# Designing a minibinder against a DUF2267 domain-containing protein

This site on a DUF2267 domain-containing protein from Cystobacterineae mixes nonpolar side chains with acidic and basic ones, spread over helices and a terminal loop. Covering nonpolar surface is generally rewarding, whereas stripping water from a charge or a backbone group is costly unless a new partner is supplied. A binder has to balance the two.

The target sequence is: MANETEGQQQQADGRASEELRAKRHESRTSRTYAFFLRDLQARAGVDRELAERAAESVLCTLEQRLMGGEVKHLEAQLPQKVRDMLQRCPRHEGLPPRKFKMLEFVQMVADDLDTTPNEAERLCRAVFVTVREHISEGEADDVMGQLPADLRALWIPDV

The starting binder, 65 residues forming two helices, is: QRRRIRRRYRRLKKQYKKIKRKFDKFFRKYLKTKNKKKKKKYEKIFLKYFNQLMKLYRQIKRLLQ

All structures and outcomes here are computed, and none has been confirmed by experiment. Each step makes one or more substitutions in the binder and is compared with the reference, meaning the best design so far.

1. Y16D is computed to be highly unfavorable. In the reference, Tyr16 on the binder's first helix hydrogen-bonds to the backbone of target Pro157 and rests against Val159. With aspartate there, the binder can no longer be placed reliably. The short carboxylate probably cannot replace either contact, and it brings negative charge toward an already acidic target tail.

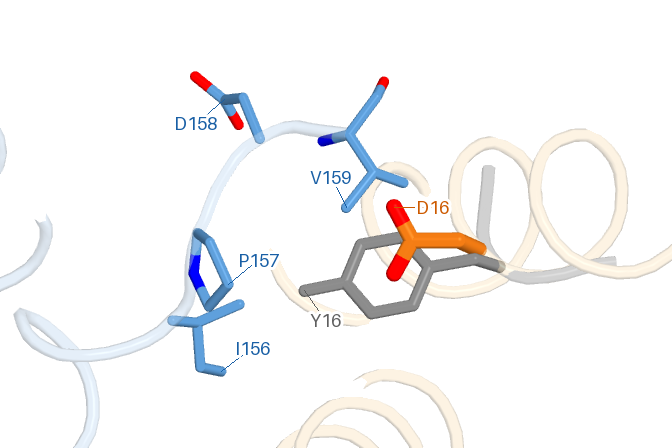
Y16D is overlaid on the reference pose near target residues Ile156 to Val159, with the old side chain gray, the new one orange and the target's residues blue. These views use one predicted model apiece and draw its polar contacts as dashes; some don't hold up in repeat predictions, and the text doesn't count them.

2. With Y16F/F23I/F27D/R58L, the modelled interface deteriorates sharply, and no dependable binding arrangement emerges. Binder position 16 loses its hydroxyl, positions 23 and 27 lose rings that together cover target Asp150, Ala153 and Ile156, and position 58 loses the charge paired with target Asp141. Any of these losses could contribute.

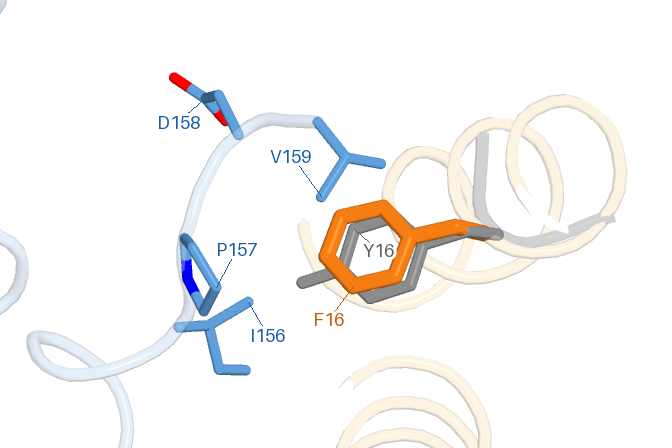
Y16F is superimposed on the reference pose beside target Ile156, Pro157, Asp158 and Val159.

3. K17F/F23W/L53G/K61N makes the modelled interaction much weaker, leaving the binder's position uncertain. In the reference, binder Lys17 only grazes target Val159, binder Phe23 and Leu53 meet target Ile156 from opposite helices, and binder Lys61 forms a salt bridge with target Glu133. Tryptophan may crowd the interface, glycine removes packing and tends to destabilize helices, and asparagine has no charge, but these effects cannot be separated here.

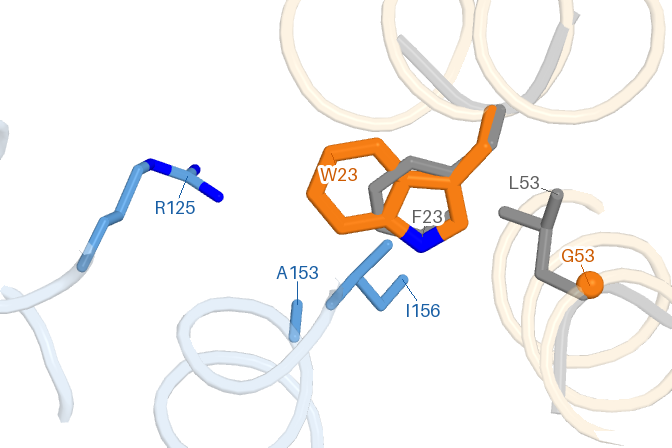
F23W and L53G are laid onto the reference pose with target Arg125, Ala153 and Ile156.

4. The combination F23Y/R28K/L31R/R58Y is computed to be unfavorable. Binder Tyr23 adds a hydrogen bond to the backbone of target Ala153, and binder Arg31 pairs with target Glu121 while approaching the like-charged Arg125. Binder Tyr58 keeps contact with target Glu137 but gives up the salt bridge to Asp141, and position 28 has no lasting contact either way. The new polar bonds apparently do not offset the costs, which include some lost packing by binder Phe50 and Tyr57.

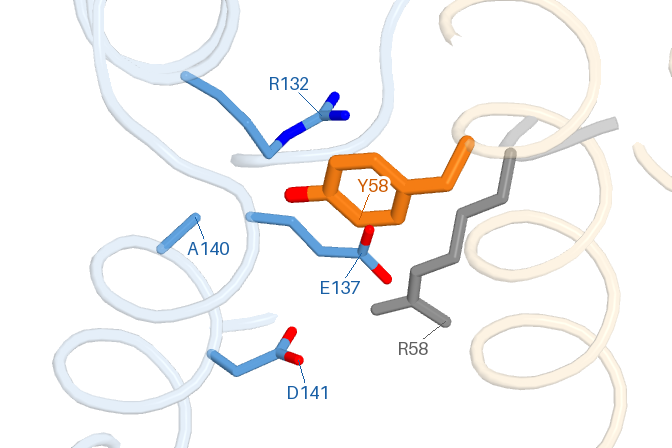
R58Y is shown with target Arg132, Glu137, Ala140 and Asp141.

5. After K61A, the modelled interaction gets far weaker. Lys61, near the end of the binder's second helix, pairs with target Glu133, and alanine has neither the reach nor the charge to do so. Since this substitution alone leaves no well-defined complex, the salt bridge likely helps hold the binder in place.

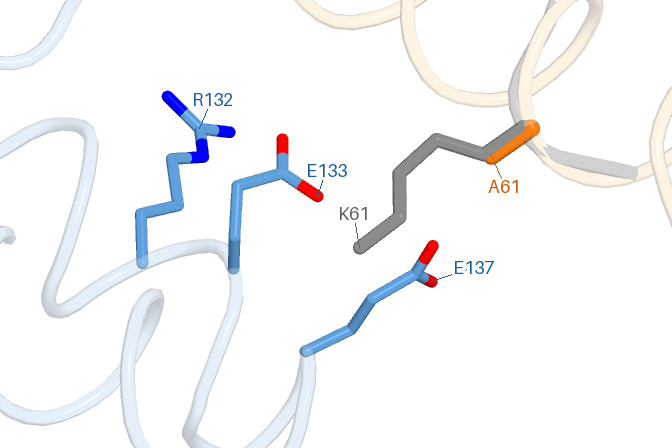
K61A is overlaid on the reference pose near target Arg132, Glu133 and Glu137.

6. With K17Y, the modelled interface improves. Lys17 on the binder's first helix hardly reaches target Val159, whereas tyrosine lies against that residue and hydrogen-bonds to its backbone. A ring tipped with a hydroxyl seems well matched to a tail offering both nonpolar surface and exposed backbone, even though binder Met54 loses its contact with target Arg132. This variant becomes the reference.

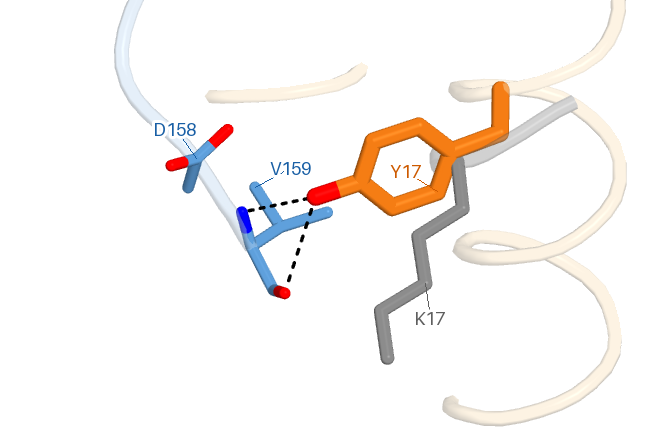
K17Y appears beside target Asp158 and Val159.

7. Y30F weakens the modelled interaction. Both rings, late in the binder's first helix, sit against target Asp150, while elsewhere binder Tyr57 loses contact with target Arg132. A hydroxyl may be a better neighbor for the acidic side chain than a bare ring, although the local contacts show no difference.

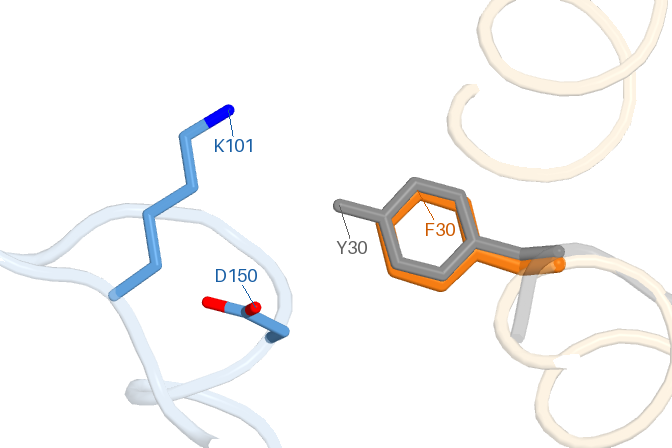
Y30F is shown with target Lys101 and Asp150.

8. Y30W, at the same position, is computed to be unfavorable. Tryptophan keeps the contact with target Asp150, and binder Arg58 even ceases to sit close to the like-charged target Arg132, so the contacts do not explain the result. Taken with step 7, it suggests that tyrosine's shape and hydroxyl matter more than aromatic character alone.

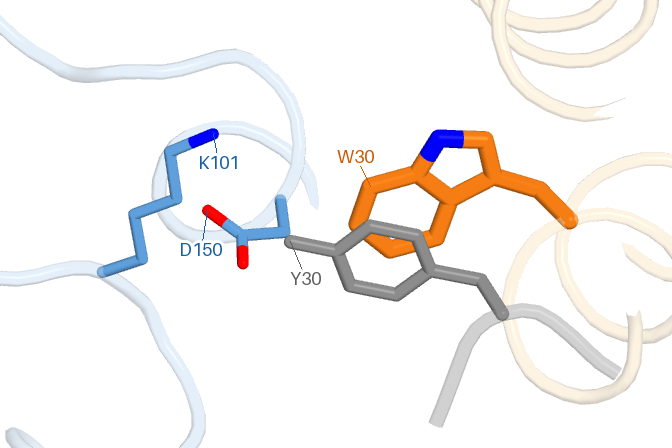
Y30W is drawn next to target Lys101 and Asp150.

9. After F23H, the modelled interaction gets stronger. Binder Phe23 touches target Ala153 and Ile156, while histidine retains only Ile156. Binder Leu47 also slips away from target Ala149, and binder Arg58 from target Arg132. No added contact accounts for the gain, though a smaller, more polar ring may suit this spot. F23H joins K17Y in the reference.

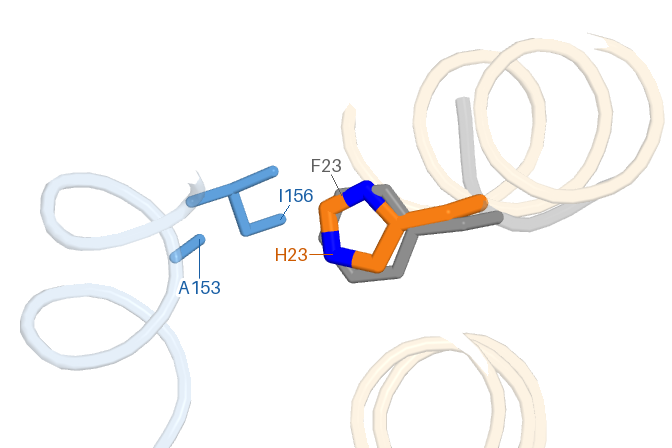
F23H appears with target Ala153 and Ile156.

10. K13W/Y16M/Y57L/K61N is computed to be strongly unfavorable, with no reliable placement of the binder. In the reference, binder Lys13, Tyr16 and Tyr57 gather around target Val159, and binder Tyr57 and Lys61 both bond to target Glu133. The substitutions remove two hydrogen-bonding rings and the charge at position 61. Step 5 suggests that the last loss could be enough on its own.

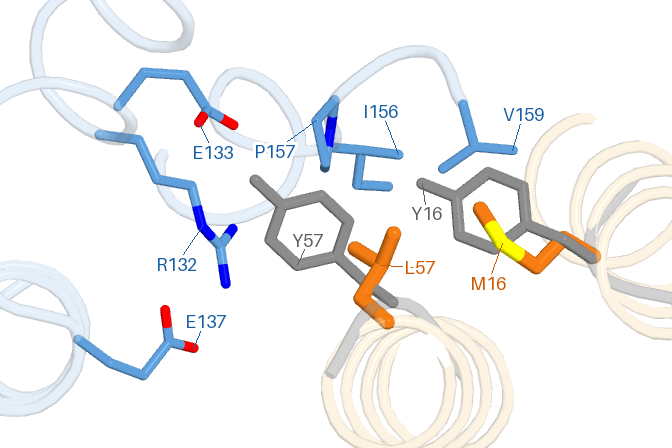
Y57L and Y16M are laid onto the reference pose near target Glu133, Ile156, Pro157 and Val159.

11. F27Y leaves the modelled interaction about as strong as before. On the binder's first helix, tyrosine preserves the packing against target Asp150 and Ala153 and adds a hydrogen bond to the Asp150 backbone, but loses contact with target Met102. Gain and loss may cancel, and the reference keeps Phe27 at this step.

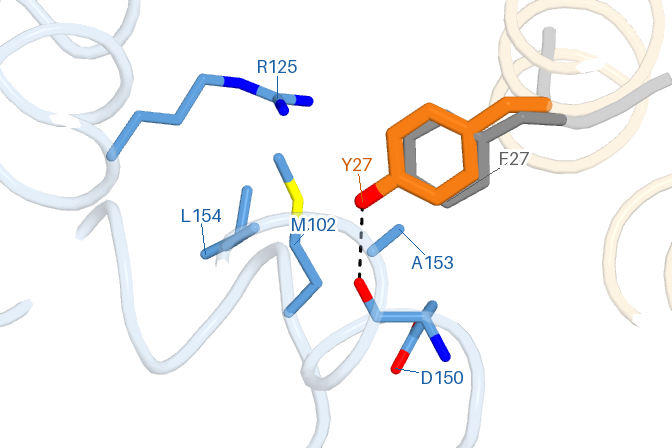
F27Y is shown among target Met102, Arg125, Asp150, Ala153 and Leu154.

12. With F50V, the modelled interface deteriorates greatly. Phe50 on the binder's second helix spans target Arg152, Ala153 and Ile156, whereas valine reaches only the last two. Binder Phe27 also loses target Asp150, although binder Leu47 regains target Ala149. A small branched side chain probably underfills the space, and valine is also a relatively poor helix former.

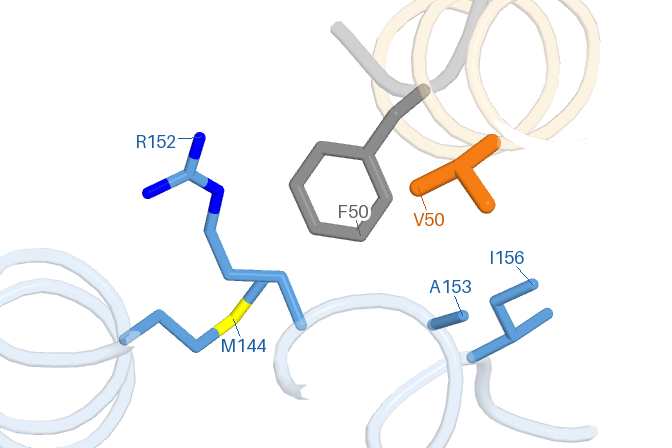
F50V is drawn with target Met144, Arg152, Ala153 and Ile156.

13. The combination R8L/F27Y/L47A/R58K is computed to be favorable. Binder Lys58 forms a salt bridge with target Asp141, which the arginine only brushes in the current reference. Binder Tyr27 again bonds to the backbone of target Asp150, while binder position 47 stays marginal and position 8 makes no lasting contact. The restored salt bridge is a plausible contributor, but no substitution can be credited alone. All four enter the reference.

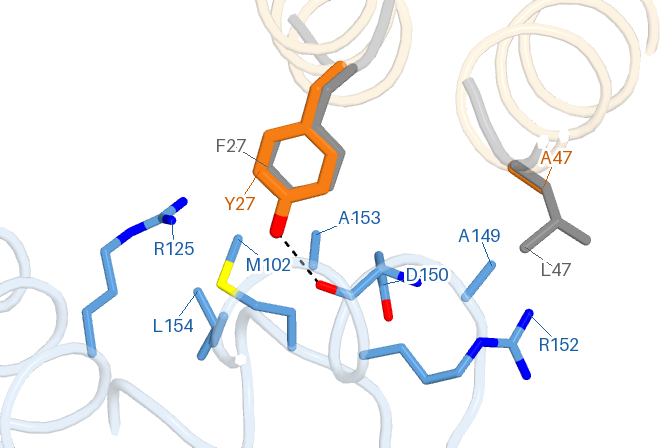
F27Y and L47A appear near target Met102, Ala149, Asp150, Arg152 and Ala153.

14. Y9I is computed to be roughly neutral. Tyr9, early in the binder's first helix, only skims target Val159, and isoleucine makes no persistent contact. A hydrogen bond between binder Tyr17 and target Asp158 also disappears at little apparent cost. Position 9 seems peripheral, and the reference is unchanged.

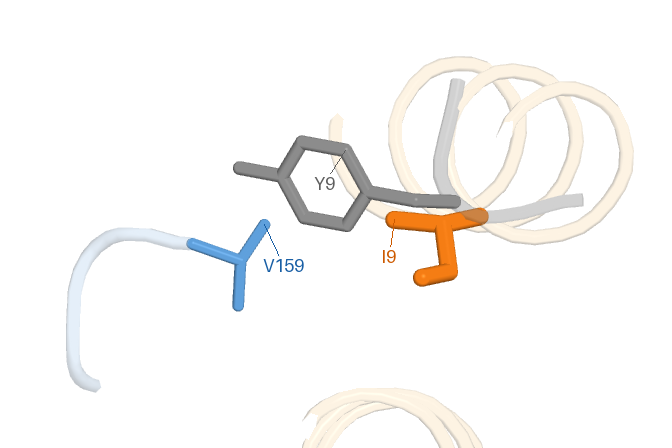
Y9I is shown with target Val159.

15. After L31I/F46M/Y57V/K61N, the modelled interaction gets much weaker, and the complex has no trustworthy arrangement. In the reference, binder Leu31 covers target Met102 and Leu103, and binder Phe46 covers target Ala149 and Asp150. Reshaping these may hurt, but the likelier cause is that Y57V and K61N remove both of the binder's polar links to target Glu133.

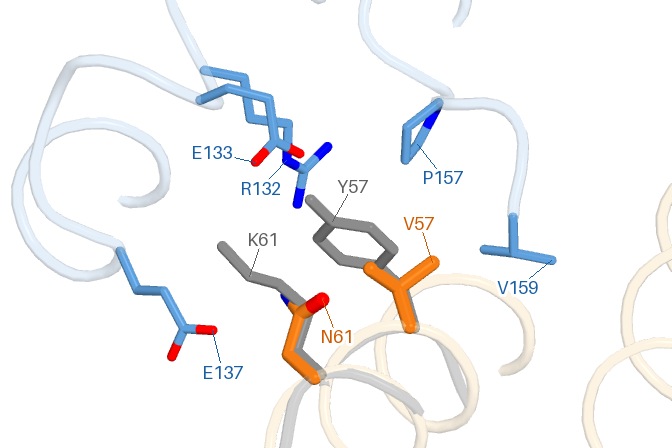
Y57V and K61N are superimposed on the reference pose with target Arg132, Glu133, Glu137, Pro157 and Val159.

16. With Y9R/K34T/K41R/N51D, the modelled interface holds about level. Binder position 9 loses its glancing touch on target Val159, while position 34 in the binder's loop and positions 41 and 51 on its second helix have no persistent target contact before or after. Binder Tyr17 again loses its bond to target Asp158. These positions appear tolerant because they lie outside the main interface, and the substitutions are not kept.

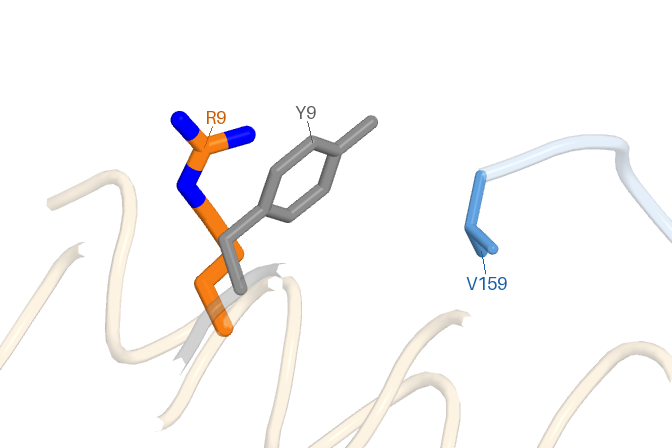
Y9R is drawn alongside target Val159.

The best design carries R8L/K17Y/F23H/F27Y/L47A/R58K. Its interface is predicted with confidence, and its modelled interaction is much stronger than that of the starting binder.

Its sequence is: QRRRIRRLYRRLKKQYYKIKRKHDKFYRKYLKTKNKKKKKKYEKIFAKYFNQLMKLYKQIKRLLQ

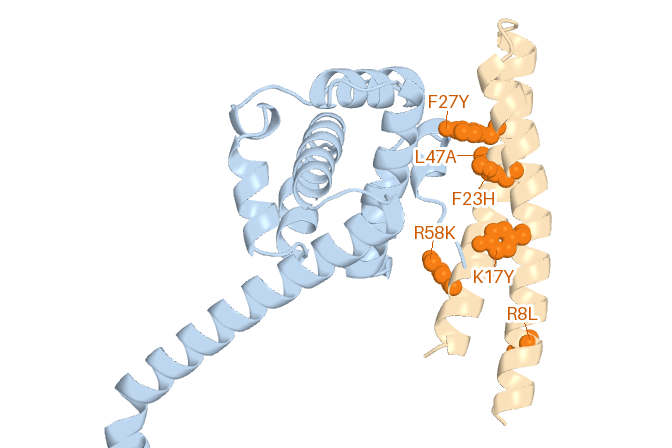
The whole final complex is shown with the target pale blue, the binder pale orange and the side chains that differ from the start as orange spheres.

The predictions favor a binder that holds the target's tail, Pro157 to Val159, with tyrosines at positions 16, 17 and 57, each combining ring packing with hydrogen bonding. They also favor positive side chains facing the target's acids: binder Lys61 joins Tyr57 at target Glu133, and binder Lys58 pairs with target Asp141. Single substitutions support positions 16, 17 and 61, whereas the case for 57 and 58 rests on contacts and combined changes.

Along target Ala149 to Ile156, the preferred binder residues are a large nonpolar ring at 50, histidine over phenylalanine at 23, and tyrosine at 30, which hydrogen-bonds to target Asp150 in the final model. Position 27 accepts phenylalanine or tyrosine, and positions 8, 9, 34, 41 and 51 appear to leave room for variation. The predictions argue against placing aspartate at 16, removing the charge at 61, shrinking the side chain at 50, or exchanging the tyrosine at 30 for phenylalanine or tryptophan.